# Sequential side-chain changes in a nanobody against a bacterial IDEAL domain-containing protein

Target, IDEAL domain-containing protein (bacterial): MKTKKEVLTSYLETAEETLLKINIRMEYVNKRHGEEQKQSFLRDLAELTADKKETENWVEFLKEEISKEK

Starting nanobody, numbered sequentially along the chain: QVQLVESGGGLVQPGGRLRLSCAASGFTTSIDLMQWYRQSPGTERELVAAILIEGGRTDYGDSVKGRFTISRDNAKTTVYLEMNSLKPEDTATYYCSALASKKEYWGRGTQVTVSS

Folding the sequences together gives this model.
């Protein structure tokens, strides 16, 4: 049976990978933006920004909870 | 309560100008995108202008490029639409929208009428 600390650490690793994936996707959207002038690319960036903010909050929560474990 | 309130609409002659305002209040998370849409009776709503709050990047509908300018005041969470060289086909109800945490919010609209 995994400990709480082991589970939290696994969640943190996944969350940090998610942030990396979001940043990579944002680079793609930014690079592509000038090639197609449809309004959808600003909405894409806004939604990725929202995902990033939520994931950053999750990372912060996980780090705090890990610090409470022995 | 989350609220978007548009103002600045009115009656103006062709070639005139108007400045619309959209005041956002009650948001507990930061706004990511603010937009202006417009709609005439019997038509589909169309995007007029958009601004990405972080970075200030903008986009415009083809029919208003070069005539309309979207801008923002982050200190008050207010966006503006400067409308110049107005034409009768710009007559519509103009709606403000905001995207915050993937939720979309709408104002009640403000009427713009361009007529002789």
């Amino acid at each position: 049976m995994k400990t709480k600390k082991e589970v939290l650490t696994s969640y943190l690793e996944t969350a940090e990978e998610t942030l990396l994936k979001i940043n990579i996707r944002m680079e793609y959207v930014n690079k592509r933006h000038g090639e197609e002038q449809k309004q959808s690319f600003l909405r894409d960036l806004a939604e990725l920004t929202a995902d990033k903010k939520e994931t950053e909050n999750w990372v912060e929560f996980l780090k705090e909870e890990i610090s409470k474990e022995k | 309560q989350v609220q978007l309130v548009e103002s600045g609409g009115g009656l103006v002659q062709p070639g005139g100008r108007l400045r619309l305002s959209c005041a956002a209040s009650g948001f507990t998370t930061s706004i990511d995108l603010m937009q202006w849409y417009r709609q005439s009776p019997g038509t589909e709503r169309e995007l007029v202008a958009a601004i990405l709050i972080e970075g200030g990047r903008t986009d415009y509908g083809d029919s208003v490029k070069g005539r309309f300018t979207i801008s923002r005041d982050n200190a008050k969470t207010t966006v503006y639409l400067e409308m110049n060289s107005l034409k009768p086909e710009d007559t519509a109800t103009y709606y403000c929208s905001a995207l915050a945490s993937k939720k979309e919010y709408w104002g009640r609209g403000t009427q713009v009428t361009v007529s002789s």

All structures and binding effects reported here were computed, not measured.

## Step 1: T to H at position 29, R to L at position 57, T to H at position 58

With T to H at position 29 in CDR1, and R to L at position 57 and T to H at position 58 in CDR2, predicted binding was improved. In the starting design, R57 hydrogen-bonded to target N30 and lay against target F41 and L42. L57 gave up that bond and rested on H33 and L42 of the target. H29 made no steady contact, and H58 touched the target only lightly. The unchanged binder residue D59 gained a hydrogen bond to target H33. A nonpolar side chain probably suits L42, but the three changes were not separated. All three were carried into the new reference.

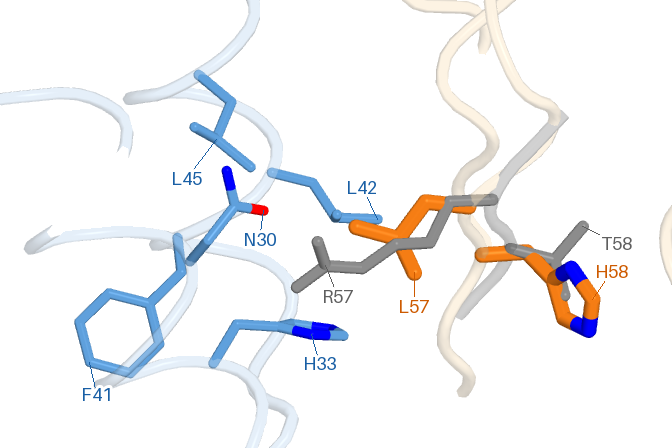
R to L at position 57 and T to H at position 58, old side chains gray and new ones orange, near target residues N30, H33, F41, L42 and L45 in blue. These views use one predicted model apiece and draw its polar contacts as dashes; the text goes by what most predictions agree on, which may be fewer bonds.

## Step 2: S to Y at position 30, D to L at position 32, Q to Y at position 35

These three CDR1 changes, S to Y at position 30, D to L at position 32 and Q to Y at position 35, were expected to hurt binding badly. In the reference, S30 hydrogen-bonded to target K53, D32 formed a salt bridge with the same lysine while resting on A46, and Q35 hydrogen-bonded to target Q39. The model gave no reliable placement for the variant, so its new contacts cannot be read. Losing the negative charge opposite K53 may have contributed, though the changes came together. The reference stayed as it was.

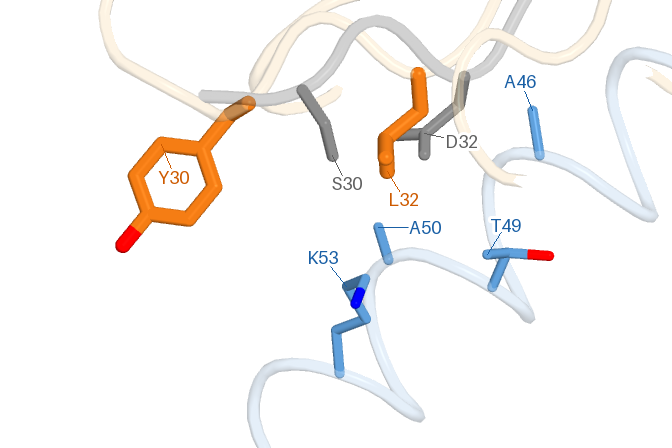
D to L at position 32 and S to Y at position 30, near target residues A46, T49, A50 and K53.

## Step 3: L to F at position 52, G to T at position 55

L to F at position 52 and G to T at position 55, both in CDR2, made the modelled interaction stronger. L52 had lain against L42, L45 and A46 of the target; F52 kept L45 and A46 and exchanged L42 for T49. Position 55 had no steady target contact before or after. Elsewhere on the binder, K102 gained contact with target A50, while L33 lost A46. The larger aromatic ring may fill this mostly nonpolar patch better, but the contribution of T55 remains unknown. Both changes entered the reference.

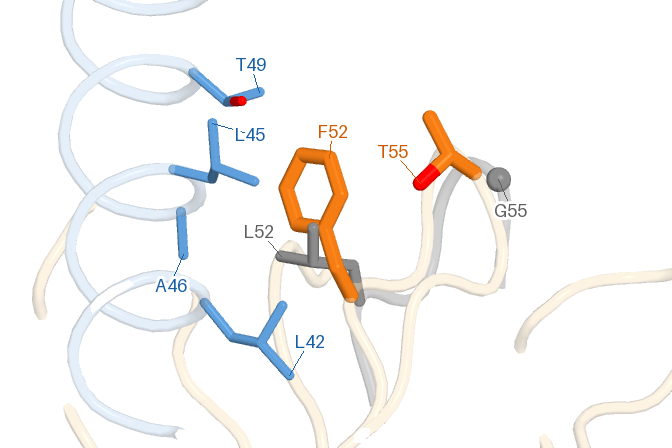
L to F at position 52 and G to T at position 55, near target residues L42, L45, A46 and T49.

## Step 4: D to L at position 59

Changing D to L at position 59 in CDR2 had a positive predicted effect. D59 had hydrogen-bonded to target H33 and touched H33, Q37 and L42. L59 gave up the hydrogen bond but lay against H33, K38, Q39 and L42. Among unchanged binder residues, Y37 gained a hydrogen bond to target Q39, the backbone of H58 gained one to H33, and L99 came to rest on R43; F52 lost A46. The likely reason is that leucine, being nonpolar, suits L42 better than a charged aspartate does. With only one change made, the gain belongs to L59, which joined the reference.

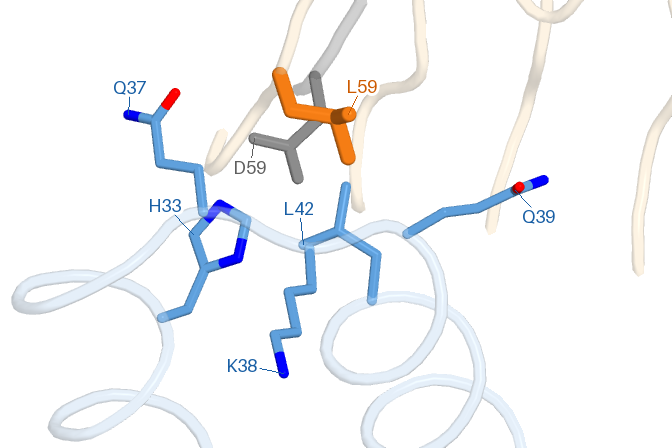
D to L at position 59, near target residues H33, Q37, K38, Q39 and L42.

## Step 5: L to F at position 57, L to F at position 99, K to E at position 102

L to F at position 57 in CDR2, together with L to F at position 99 and K to E at position 102 in CDR3, greatly reduced predicted binding. The reference had L57 against target H33 and L42, L99 against R43, and K102 in salt bridges with E47 and D51 while also touching A50. No trustworthy complex was modelled for the variant. Reversing the charge at position 102 would place a negative group near two acidic target residues, a plausible source of repulsion. The two phenylalanines cannot be judged separately. None of the changes was kept.

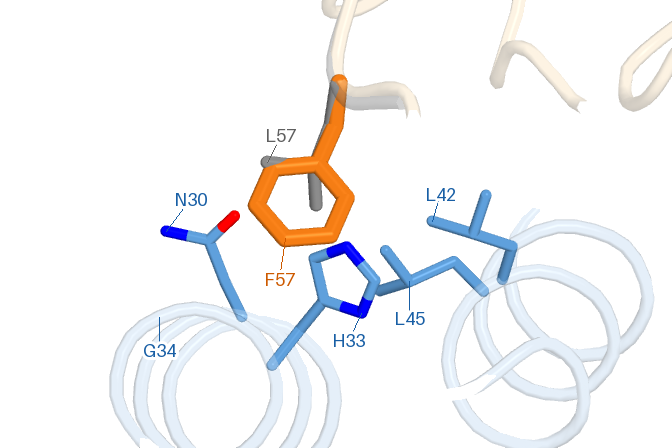
L to F at position 57, with the variant laid onto the earlier design's pose, near target residues N30, H33, G34, L42 and L45.

## Step 6: D to S at position 32, F to A at position 52, L to E at position 99

The combination of D to S at position 32 in CDR1, F to A at position 52 in CDR2 and L to E at position 99 in CDR3 had a strongly negative predicted effect. Before the changes, D32 paired with target K53 and touched A46 and T49, F52 lay against L45 and T49, and L99 rested on R43. The variant's position on the target could not be modelled with confidence. Removing the charge at position 32 and most of the bulk at position 52 may explain the loss, but no single change can be blamed. The reference was retained.

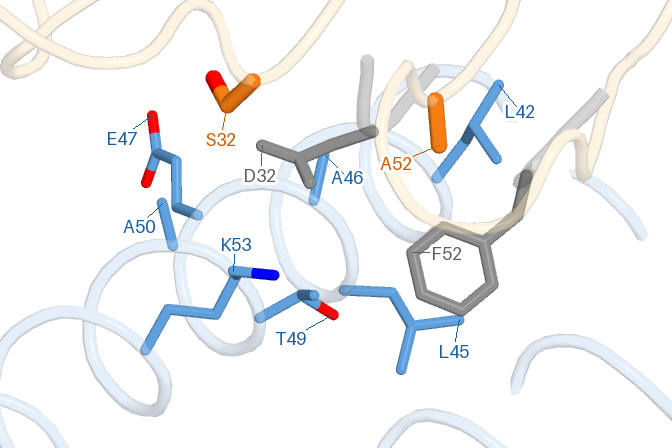
F to A at position 52 and D to S at position 32, near target residues L42, L45, A46, E47, T49, A50 and K53.

## Step 7: L to K at position 57, L to D at position 59

L to K at position 57 and L to D at position 59, both in CDR2, were expected to weaken binding severely. L57 had covered target H33 and L42, and L59 had covered H33, K38, Q39 and L42. The model did not settle on a dependable arrangement for the variant. Two charged side chains in place of two nonpolar ones probably suited L42 poorly, although their separate effects were not resolved here. The reference did not change.

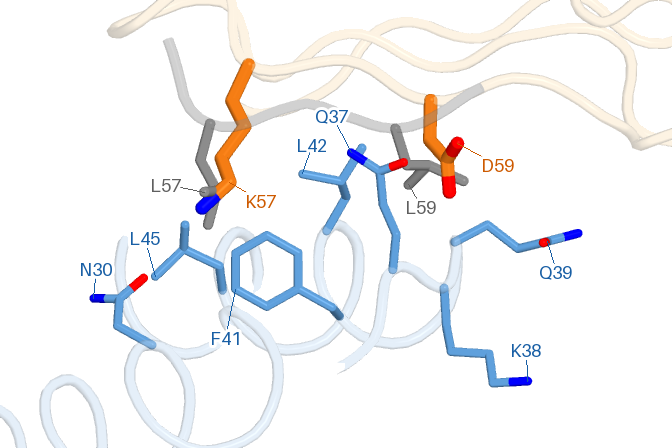
L to D at position 59 and L to K at position 57, near target residues N30, Q37, K38, Q39, F41, L42 and L45.

## Step 8: F to L at position 52, L to R at position 57

With F to L at position 52 and L to R at position 57, both in CDR2, the modelled interaction got weaker. L52 lay against L42, L45 and A46 of the target, where F52 had touched L45 and T49. R57 kept H33 and L42, and its side chain added a hydrogen bond to the backbone of N30. On the binder, L33 gained A46, but K102 lost its salt bridge with E47 and its contact with A50, and the H58 backbone lost its bond to H33. Those losses may outweigh the gains; which change caused them is unclear. Neither was carried forward.

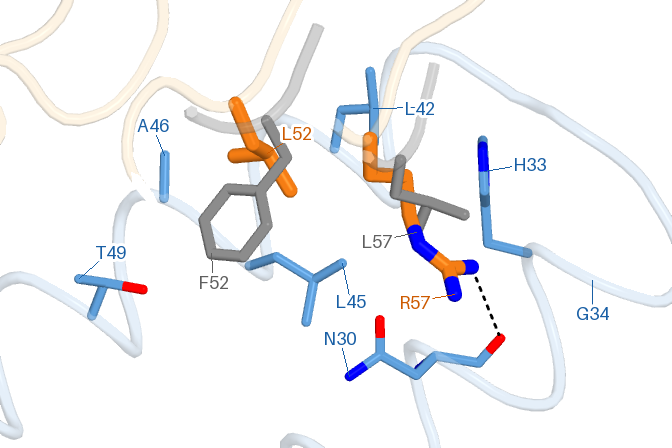
L to R at position 57 and F to L at position 52, near target residues N30, H33, G34, L42, L45, A46 and T49.

## Step 9: S to A at position 30, L to K at position 57

S to A at position 30 in CDR1, paired with L to K at position 57 in CDR2, reduced predicted binding. S30 had hydrogen-bonded to target K53, whereas A30 made only slight contact with it. At position 57, contact with target L42 was replaced by contact with N30, while H33 was kept. Alanine cannot make the side-chain hydrogen bond, and lysine is a poorer match for a nonpolar neighbor, so either change could have contributed. The reference was unchanged.

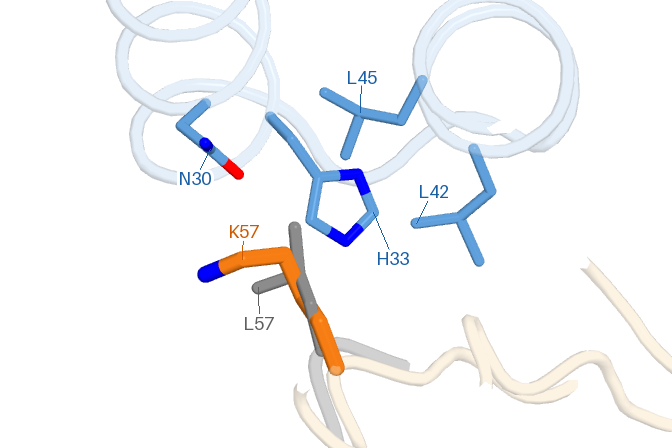
L to K at position 57, near target residues N30, H33, L42 and L45.

## Step 10: G to D at position 56, L to K at position 57, K to R at position 102

G to D at position 56 and L to K at position 57 in CDR2, with K to R at position 102 in CDR3, had a negative predicted effect. Position 56 had no steady target contact in either version. K57 touched N30 and H33 but no longer L42. R102 preserved the contacts of K102 with E47, A50 and D51 and added a salt bridge with target E54; F52 also gained A46. The added contacts did not bring a better result, and the loss at L42 is one possible reason. The reference remained in place.

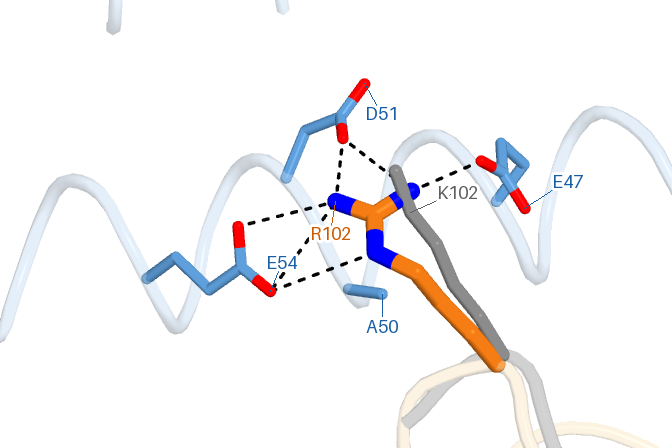
K to R at position 102, near target residues E47, A50, D51 and E54.

## Step 11: D to Y at position 32

D to Y at position 32 in CDR1 was expected to hurt binding. Y32 still lay against target A46 and T49 and added A50, but the salt bridge with K53 was gone. Other binder residues lost contacts too: S30 its hydrogen bond to K53, L99 its contact with R43, and K102 its salt bridge with E47. F52 gained A46. The extra aromatic surface apparently did not make up for the missing negative charge. D32 stayed in the reference.

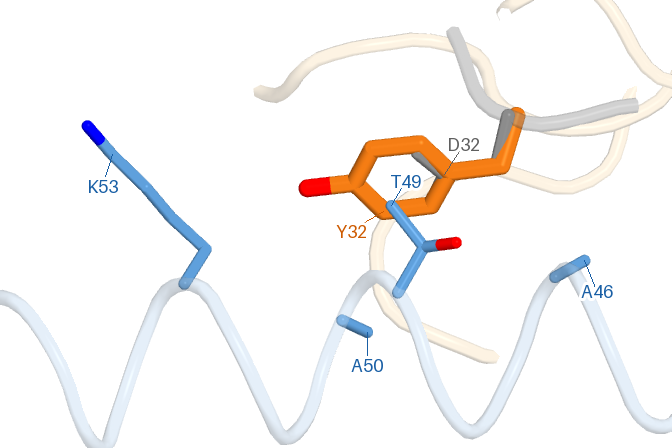
D to Y at position 32, near target residues A46, T49, A50 and K53.

## Step 12: S to H at position 30

Replacing S with H at position 30 in CDR1 left predicted binding essentially unchanged. S30 had hydrogen-bonded to target K53; H30 lay against the same lysine without that bond. One contact seems to have substituted for the other. The reference kept S30.

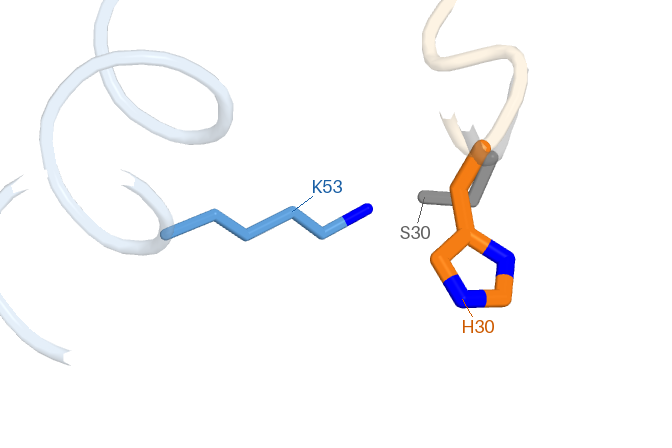
S to H at position 30, near target residue K53.

## Step 13: K to I at position 102

K to I at position 102 in CDR3 sharply reduced predicted binding. K102 had formed salt bridges with target E47 and D51 and touched A50. The variant gave no dependable modelled pose, so the contacts of I102 are unknown. Isoleucine has no positive charge to offer the two acidic residues, which probably accounts for much of the loss. K102 was retained.

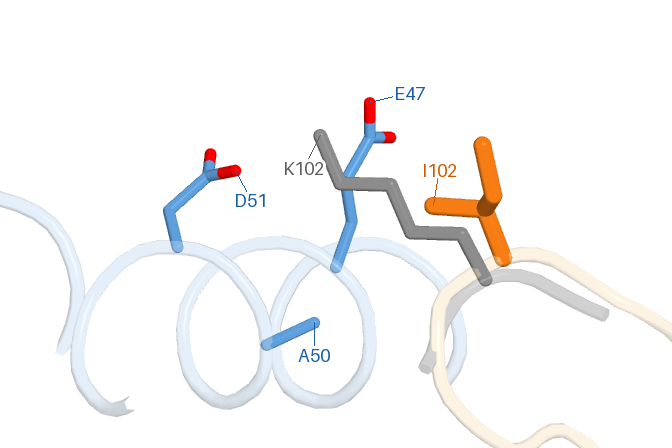
K to I at position 102, with the variant laid onto the earlier design's pose, near target residues E47, A50 and D51.

## Step 14: D to E at position 32

With D to E at position 32 in CDR1, predicted binding stayed about level. E32 reproduced the contacts of D32: the salt bridge with target K53 and the packing against A46 and T49. Both side chains carry a negative charge, which fits the similar result. The reference kept D32.

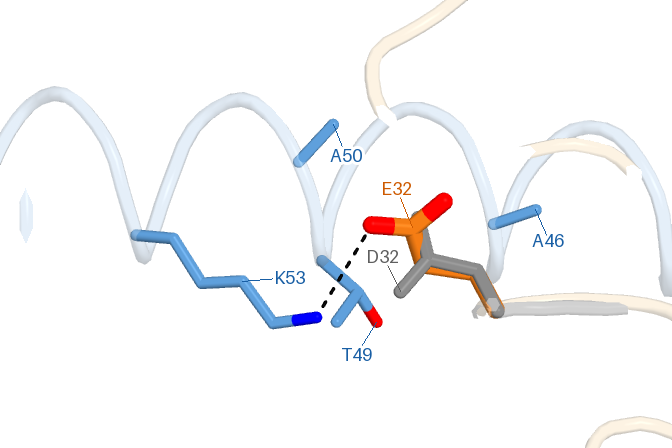
D to E at position 32, near target residues A46, T49, A50 and K53.

## Step 15: T to D at position 55

T to D at position 55 in CDR2 made the modelled interaction weaker. T55 had no steady target contact, and D55 only grazed target N30. The contacts do not explain the decline. T55 remained in the reference.

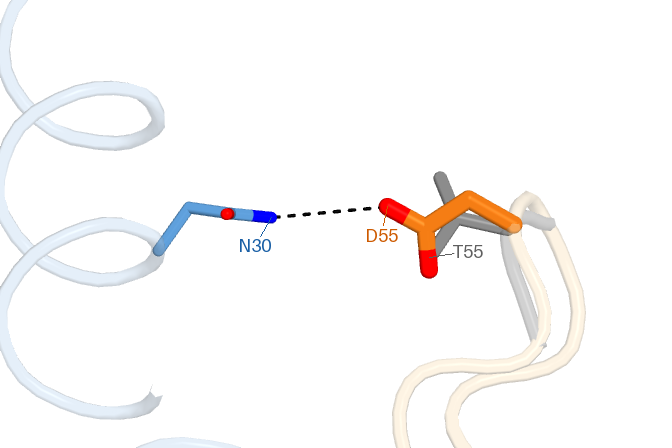
T to D at position 55, near target residue N30.

## Step 16: L to K at position 57

L to K at position 57 in CDR2, made alone, reduced predicted binding. L57 had rested on target H33 and L42; K57 touched only N30, and the H58 backbone lost its hydrogen bond to H33. A charged side chain probably suits the spot beside L42 less well than leucine. This change is therefore enough for a predicted decline by itself, so the earlier combinations containing it do not show that their other changes were harmful. L57 was kept.

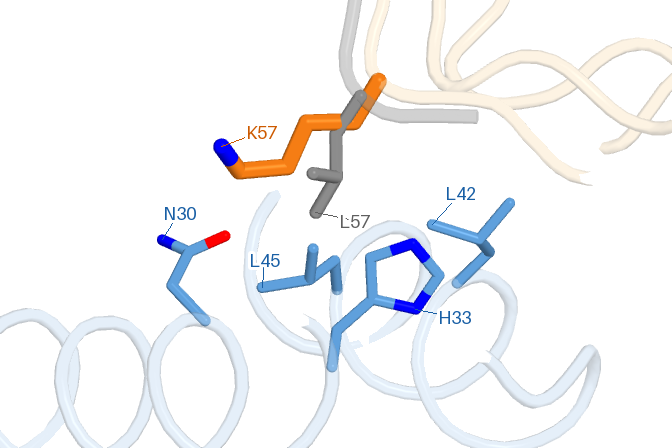
L to K at position 57, near target residues N30, H33, L42 and L45.

## Final design

The best design was the reference established by D to L at position 59. It carried H29, F52, T55, L57, H58 and L59, and its predicted binding was far better than that of the starting nanobody.

Final nanobody: QVQLVESGGGLVQPGGRLRLSCAASGFTHSIDLMQWYRQSPGTERELVAAIFIETGLHLYGDSVKGRFTISRDNAKTTVYLEMNSLKPEDTATYYCSALASKKEYWGRGTQVTVSS

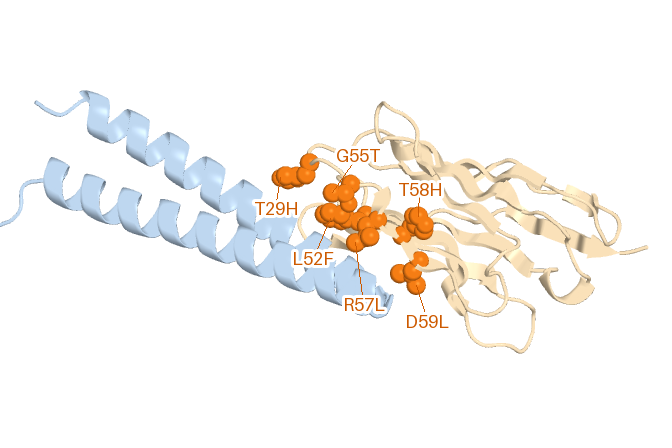
The whole final complex, with the target pale blue, the binder pale orange and the side chains that differ from the start shown as orange spheres.

## What this target wants from a binder

The predictions favor a nonpolar CDR2 surface against the target's H33 and L42. Leucine at binder position 59 has the clearest support, since it was an improvement when made alone. Leucine is also favored at position 57, where lysine alone was worse; arginine and phenylalanine there were tested only alongside other changes. Phenylalanine at position 52, near target L45 and T49, appeared in a better design, but always with another change, so its own share is uncertain.

Charge matters at both ends of the modelled interface. Position 32 favors a negative side chain facing target K53: aspartate and glutamate ranked alike, while tyrosine was worse. Position 102 favors a positive one facing E47 and D51. Lysine is the best supported there, and arginine was not tested alone. Position 30 tolerated either serine or histidine beside K53.

The predictions advise against removing the positive charge at position 102, removing the negative charge at position 32, or placing lysine at position 57. Aspartate at position 55 is also disfavored, for reasons the contacts do not reveal.